# Fitting a nanobody to an arginine-rich site on HU

A surface crowded with arginine and lysine is awkward to bind: a partner must accommodate those charges while covering the nonpolar side chains among them. That was the problem posed by this HU family DNA-binding protein from a Gemmatimonadales bacterium. All structures and outcomes here were computed, and none was confirmed by experiment.

Target: MNKQELVAAVARQLGLTKAKASEIAELFFAPTGLIASELRKGGKVAISGFGSFEARKRAAREWRDPRTGKAVNIKASVVPAFRASRALRDQVNKKR

Starting nanobody: DVQLVESGGGSVQAGGSLRLSCAASGRTFDIEAMAWFRQAPGKEREFVVAIQLGIGSTSYADSVKGRFTISVDNAKDTVYLQMNSLKPEDTAVYYCAALEVDPFTDPEKTYWGLGTQVTVSS

Structure prediction before any mutation:
């Protein structure tokens, strides 16, 4: 399921236009949306029963070519990540 | 796993230009950096340029500074190498590399492409 398919499903299930459903999806998932903005501030977006979006720091280090032993410097950075809740993990593993 | 496919190689006269592409596919969202390496016949593989995704930091080998430019299209998981003012000593197979780092467990893995030939004639 891509973003366009997600938007169509939201529109259908909630009786919204595709335009309105798209606005909602952009509000959460656009590069300038609510989730990305909060992570840029160093905050988390925690959704109880689903999971949390968080920003993780990475230290500076070397990226080494194993064939030649030569390395490139990798600067410190921040990486966004998602951590699923136990409830979501259990739901995905339910038997049917 | 990540698969890397290079394209855009070919033959050009000295002073000419080429643009290489490296398309990444598979589990690509954990890629932290991408790079170009090259290997001329009878020589060891050498670093050309790297870009650290997200922060946009670039690093160029001295031999290509001012002539080569790396860029990224994150929407297509593709890195490009614009090579201008090409010289015969730029003749090599050019390899794309990607550094994958798991955001939670931090093991690093490097993926390599199969390479694309660049030939610069005098």
């Amino acid at each position: 399921m891509n973003k366009q398919e997600l938007v169509a499903a939201v529109a259908r299930q909630l009786g919204l236009t595709k335009a309105k459903a798209s606005e909602i999806a952009e509000l959460f998932f656009a590069p300038t949306g609510l989730i990305a903005s909060e992570l840029r501030k160093g905050g988390k977006v925690a959704i109880s029963g689903f999971g949390s979006f968080e920003a993780r720091k990475r230290a500076a280090r070397e990226w080494r070519d194993p064939r030649t032993g030569k390395a490139v410097n990798i600067k410190a950075s921040v990486v966004p990540a998602f951590r699923a809740s136990r409830a979501l993990r259990d739901q995905v593993n339910k038997k049917r | 796993d990540v698969q890397l496919v290079e394209s855009g190689g070919g033959s050009v006269q000295a002073g000419g230009s080429l643009r290489l592409s490296c398309a990444a596919s598979g589990r690509t969202f954990d890629i932290e950096a991408m790079a170009w390496f090259r290997q001329a016949p009878g020589k060891e593989r050498e670093f050309v340029v790297a870009i650290q995704l997200g922060i946009g930091s670039t690093s160029y080998a001295d031999s290509v500074k001012g002539r080569f430019t790396i860029s990224v299209d994150n929407a297509k998981d593709t890195v490009y190498l614009q090579m201008n003012s090409l010289k015969p000593e730029d003749t090599a197979v050019y390899y794309c590399a990607a550094l994958e780092v798991d955001p939670f467990t931090d093991p690093e893995k490097t993926y390599w492409g199969l390479g694309t030939q660049v030939t610069v004639s005098s």

Numbering runs sequentially along each chain, not by an antibody scheme, and residues are the nanobody's unless assigned to the target.

## Trial 1

P103W/T110F put aromatic rings into CDR3, where P103 had made a backbone hydrogen bond to target R56 and T110 a hydrogen bond to target W63. In silico, the pair lowered affinity sharply. No reliable pose emerged, perhaps because of the added bulk or the lost hydroxyl.

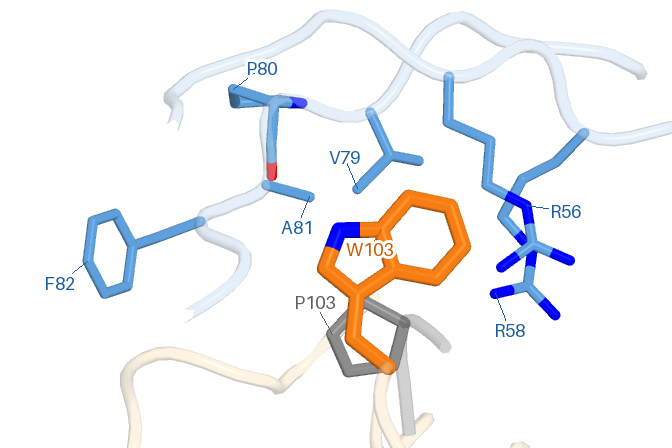
P103W near target R56, R58 and A81, with the old side chain gray, the new orange and the target blue. Here and below, any dashes link polar atoms that lie close in one sampled model; the text goes by what most predictions agree on, which may be fewer bonds.

## Trial 2

I55V/K109R shortened a CDR2 residue touching target K75 and exchanged a CDR3 lysine that had no steady partner. The variant was predicted to bind much like the incumbent. V55 touched target S77 instead and R109 stayed free, apparently an even trade, and neither was kept.

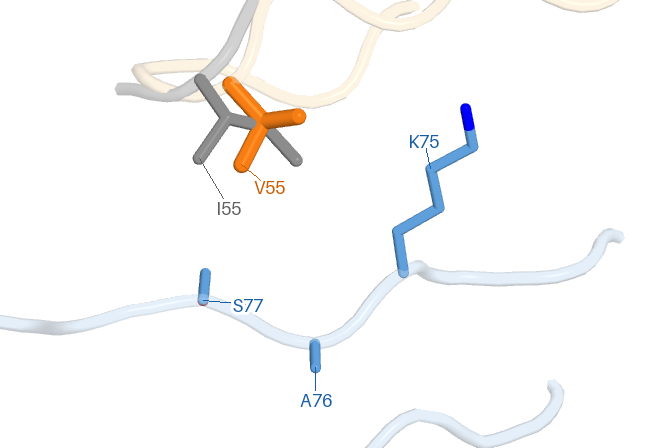
I55V beside target K75, A76 and S77.

## Trial 3

Q52I/D102S/P103Y altered CDR2's Q52, which lay against target I74 and hydrogen-bonded to the target's K75 backbone, and the CDR3 stretch whose backbone held target R56 and R58. With these substitutions, the target was expected to find a far looser partner. Without a credible pose, I could not apportion the loss.

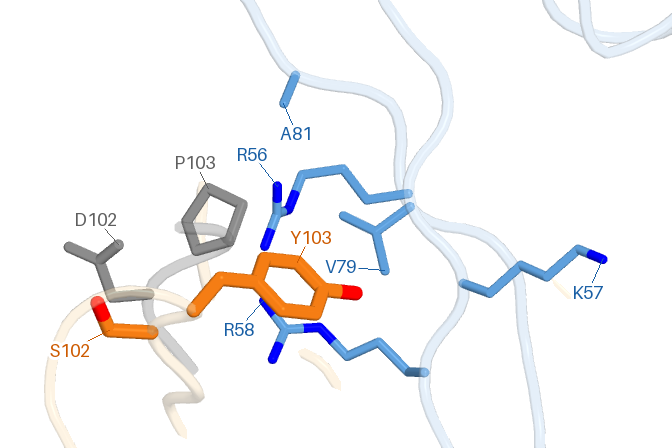
P103Y and D102S laid onto the earlier design's pose, near target R56, R58 and V79.

## Trial 4

A98L/F104L changed two CDR3 residues: A98 grazed target W63, while F104 rested across target R56, A81, F82 and R83. Versus the incumbent, this was predicted to be the stronger binder, and it was carried forward. L98 remained peripheral, L104 touched target R83 and made a backbone hydrogen bond to target R56, and D106 gained a salt bridge to that same R56. The smaller residue at 104 may have let the loop settle, though neither substitution was tested alone.

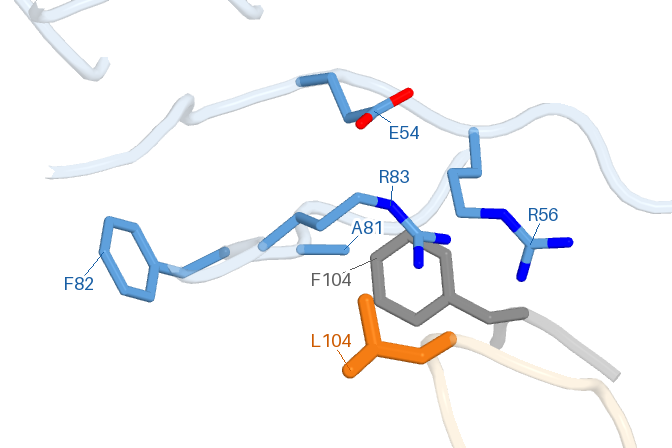
F104L among target R56, A81, F82 and R83.

## Trial 5

V101I/T110Q lengthened the CDR3 side chains touching target R58 and W63, respectively. Predicted binding stayed about the same, and the incumbent remained. I101 kept its contact, while Q110 retained the hydrogen bond and also reached the target's R64 backbone and P66. The extra contacts brought no evident benefit.

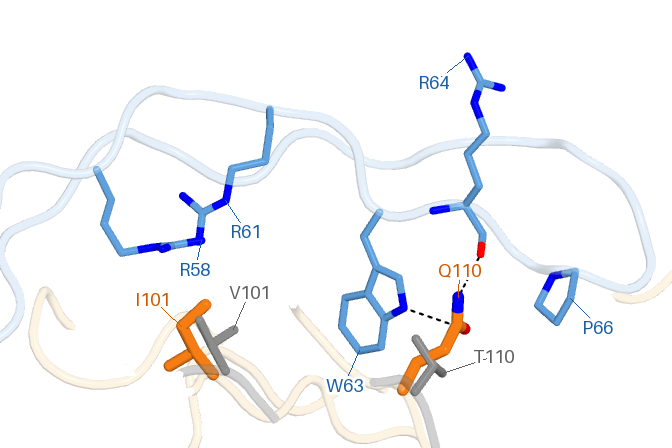
T110Q and V101I with target R58, W63, R64 and P66.

## Trial 6

Q52E/L104Y placed an acid where Q52 met target I74 and K75, and a ring where L104 met target R83. Computed affinity fell steeply, leaving no dependable pose. Glutamate lacks glutamine's side-chain hydrogen-bond donor and tyrosine needs more room than leucine, so either could have been responsible.

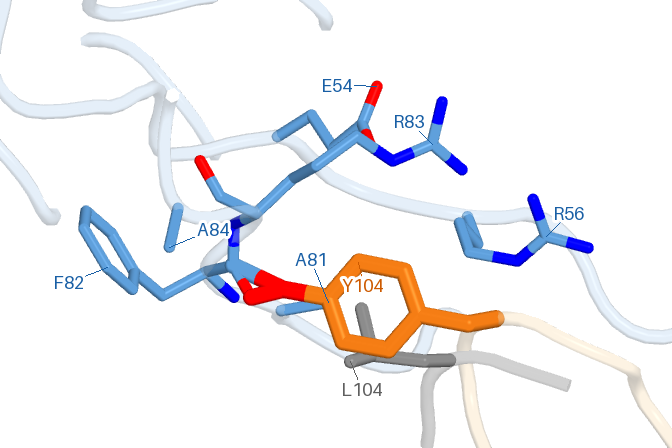
L104Y near target E54, R56 and R83.

## Trial 7

V101T/T110M made the residue against target R58 more polar and removed the hydroxyl beside target W63. This variant was modelled as a much weaker binder than the incumbent. It could not be placed reliably, plausibly because the polarity now suited neither position.

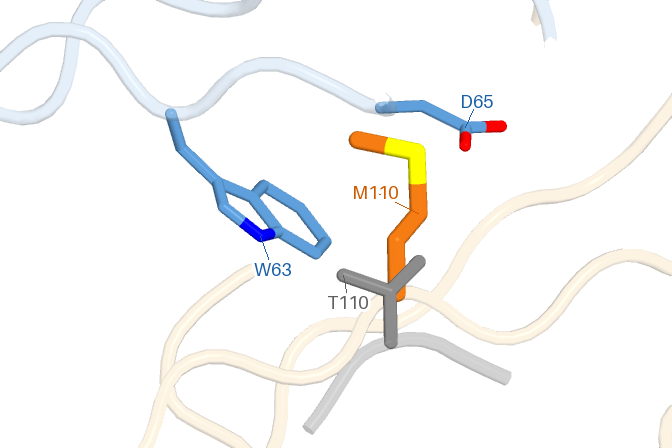
T110M beside target W63 and D65.

## Trial 8

Q52E/L98A/L104Y revisited the contacts with target K75 and R83, while restoring alanine at the edge of target W63. So modified, the nanobody was predicted to be a far looser partner. Again no convincing pose appeared, so L98A did not rescue the pair from trial 6.

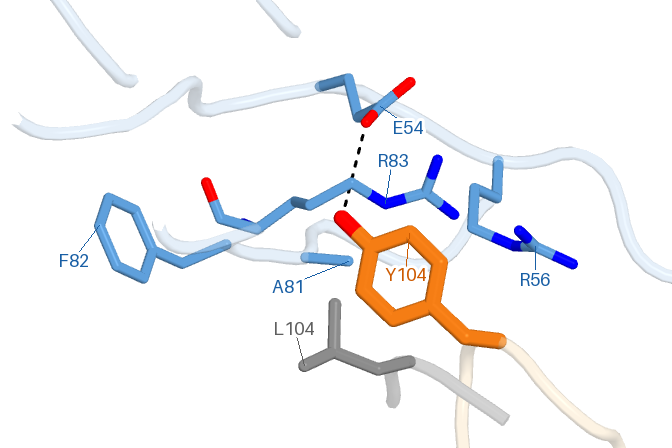
L104Y with target R56, A81, F82 and R83.

## Trial 9

A97K/L98Y/V101L enlarged three CDR3 residues: A97 sat against target W63, L98 skimmed it, and V101 touched target R58. Against the incumbent, the variant was computed to be much the weaker binder. There was no trustworthy pose, but I suspected that lysine fitted poorly where a methyl group had met the indole.

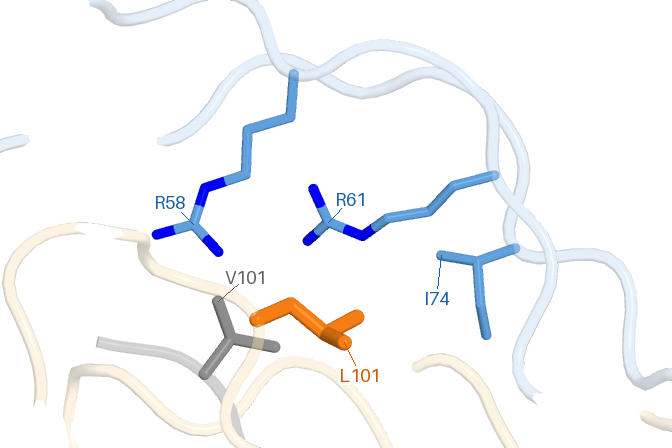
V101L near target R58, R61 and I74.

## Trial 10

V101I/P107K/T110Q repeated the substitutions facing target R58 and W63 and replaced a CDR3 proline with no lasting target contact. Predicted binding went up, and all three were kept. I101 lay along target R58 and R61, Q110 hydrogen-bonded to the target's W63 and R64 backbone, and framework E44 paired with target K70, although E32 lost its salt bridge to target R61.

Only P107K distinguished this from trial 5, yet K107 had no steady partner either. Its effect was presumably indirect, perhaps through freeing the loop from proline's constraint.

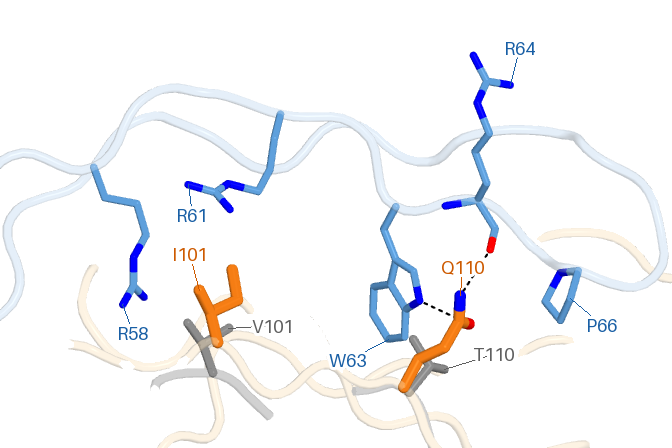
T110Q and V101I with target R58, R61, W63 and R64.

## Trial 11

Q52Y/E108D enlarged the residue against target I74 and K75 and shortened the CDR3 acid paired with target R61. In silico, affinity dropped greatly. No pose was convincing; crowding at 52 and insufficient reach at 108 were both possible causes.

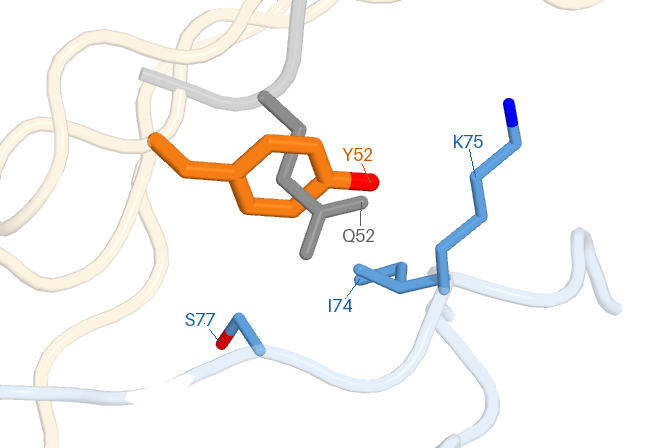
Q52Y beside target I74, K75 and S77.

## Trial 12

L99V/D102N trimmed a CDR3 leucine spanning target W63 and I74 and neutralized an aspartate only brushing target R58. The variant was a weaker predicted binder than the incumbent. V99 reached only target W63, and N102 had no steady contact. Reduced nonpolar coverage or the loss of an acid near so many arginines could explain it.

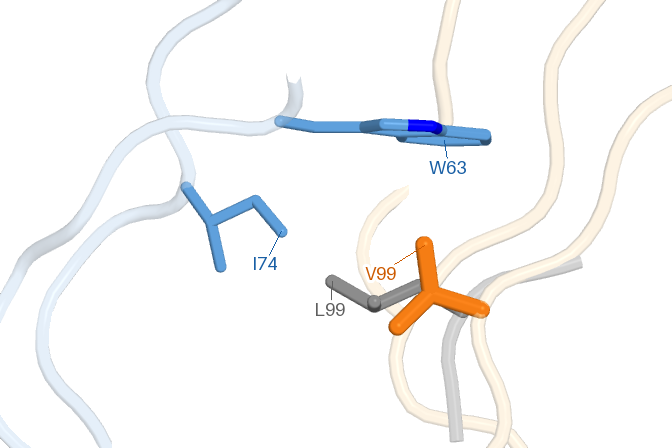
L99V with target W63 and I74.

## Trial 13

I101D/P103T replaced the isoleucine lying along target R58 and R61 and the proline whose backbone held target R56. With this pair built in, the target was expected to find a looser partner. The loss came even though D101 formed salt bridges to target R58 and R61, and T103 kept the backbone bond and touched target V79. Exposed ion pairs may not have repaid the cost of desolvation and lost packing.

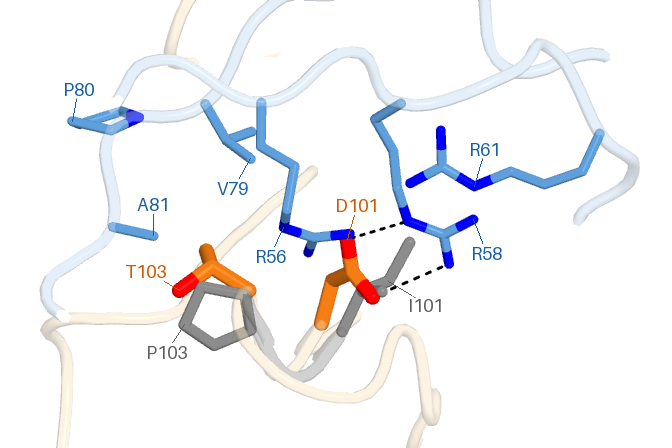
P103T and I101D near target R56, R58, R61 and V79.

## Trial 14

F29S/L98A removed a CDR1 ring with no steady target contact and shrank the leucine at the margin of target W63. Versus the incumbent, the variant was modelled as the stronger binder and replaced it. S29 stayed off the target and A98 stayed marginal, while E32 traded contact with target I74 for a hydrogen bond to target S77. These contacts did not readily explain the gain.

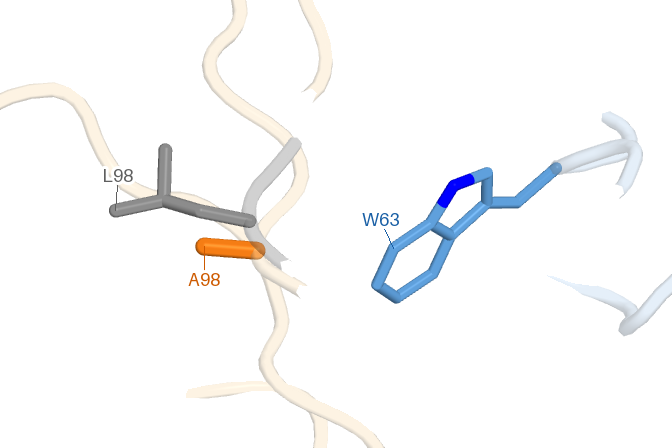
L98A beside target W63.

## Trial 15

Q52D/L99W substituted a short acid for the glutamine against target I74 and K75, and an indole for the leucine on target W63. Predicted binding went far down. No reliable pose remained, consistent with a lost hydrogen bond at 52, crowding at 99, or both.

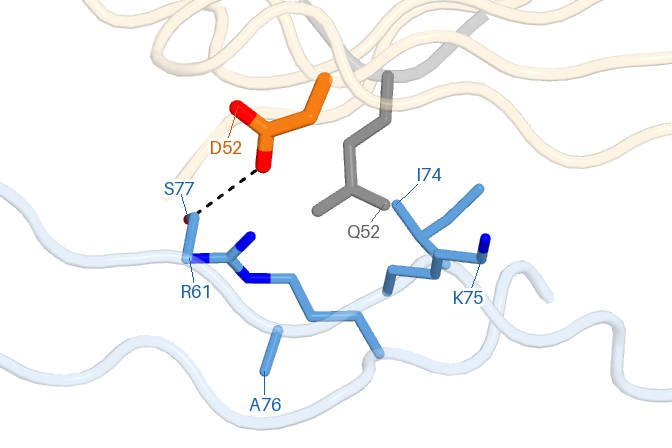
Q52D near target I74, K75 and S77.

## Trial 16

A35G/E108K removed a CDR1 methyl group from against target W63 and reversed the charge paired with target R61. In the calculation, affinity declined. G35 scarcely reached the indole, and K108 exchanged the salt bridge for a hydrogen bond to the target's E62 backbone. Either loss may have mattered, although F37 and A50 now touched target W63.

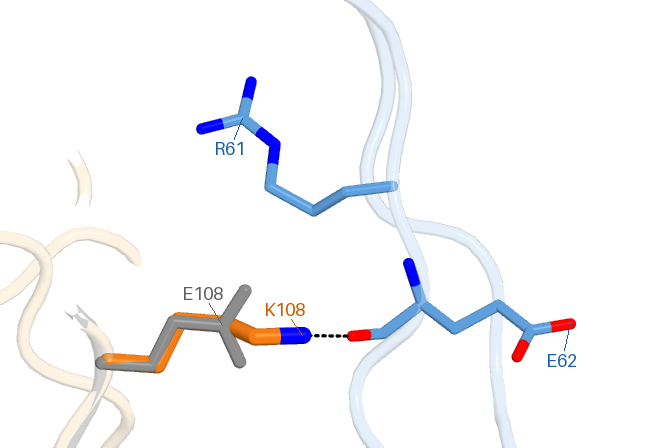
E108K with target R61 and E62.

## Trial 17

Q52Y/A97M/D106W enlarged the residues facing target K75 and W63 and replaced the aspartate bridging target R56, R58 and R61. The variant was predicted to bind far more weakly than the incumbent. It had no credible pose; stripping the arginine cluster of a shared counter-charge seemed costly, but all three substitutions were suspect.

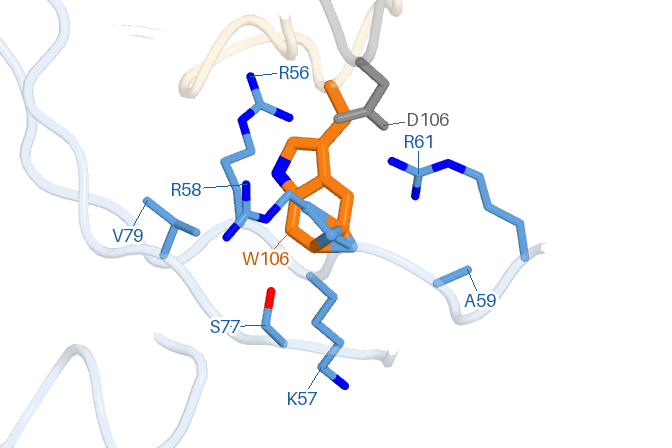
D106W among target R56, R58 and R61.

## Trial 18

P103T/Q110Y changed the proline at target R56 and the glutamine hydrogen-bonded to the target's W63 and R64 backbone. With both installed, the nanobody became a far looser partner in the model. T103 kept its backbone bond, but Y110 touched target W63 without either hydrogen bond, and L104 and W112 lost target R83 and P66, respectively. The missing hydrogen bonds were a likely cause, though P103T had also appeared in an earlier loss.

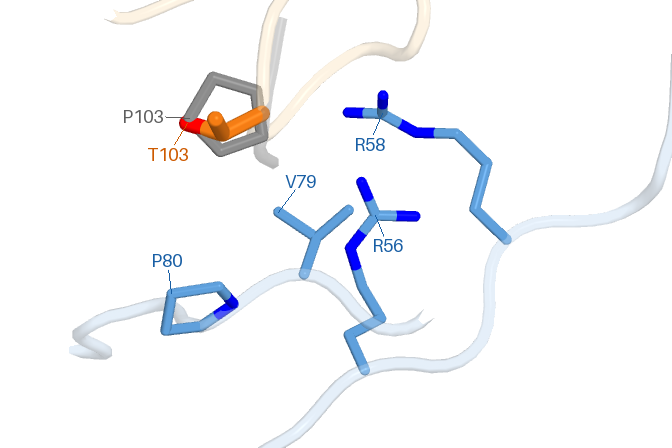
P103T near target R56, R58, V79 and P80.

## What the target favored

The best design came from trial 14 and carried F29S/V101I/F104L/P107K/T110Q, with position 98 back at alanine. It was predicted to bind far better than the start, with moderate confidence in its interface.

Final nanobody: DVQLVESGGGSVQAGGSLRLSCAASGRTSDIEAMAWFRQAPGKEREFVVAIQLGIGSTSYADSVKGRFTISVDNAKDTVYLQMNSLKPEDTAVYYCAALEIDPLTDKEKQYWGLGTQVTVSS

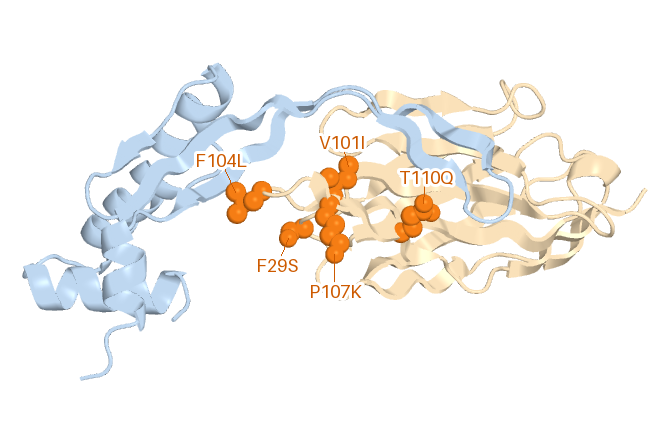
The final complex, with the target pale blue, the nanobody pale orange and side chains differing from the start as orange spheres.

The predictions favored surrounding target W63 with small alanines at 33, 35 and 97, leucine at 99, and a hydrogen-bonding glutamine or threonine at 110. For the target's arginines they favored mixed chemistry: acids at 32, 106 and 108, aliphatic side chains at 101 and 104, and backbone hydrogen bonds from D102 and P103, with lysine preferred to proline at 107. Q52 held the target's I74 and K75, and every variant replacing it fared far worse.

The predictions argued against large aromatics at 52, 103 and 110, bulkier residues at 97 and 99, removing the CDR3 acids, and trading the packing at 101 for charge. Because these substitutions came in groups, each warning remains an inference.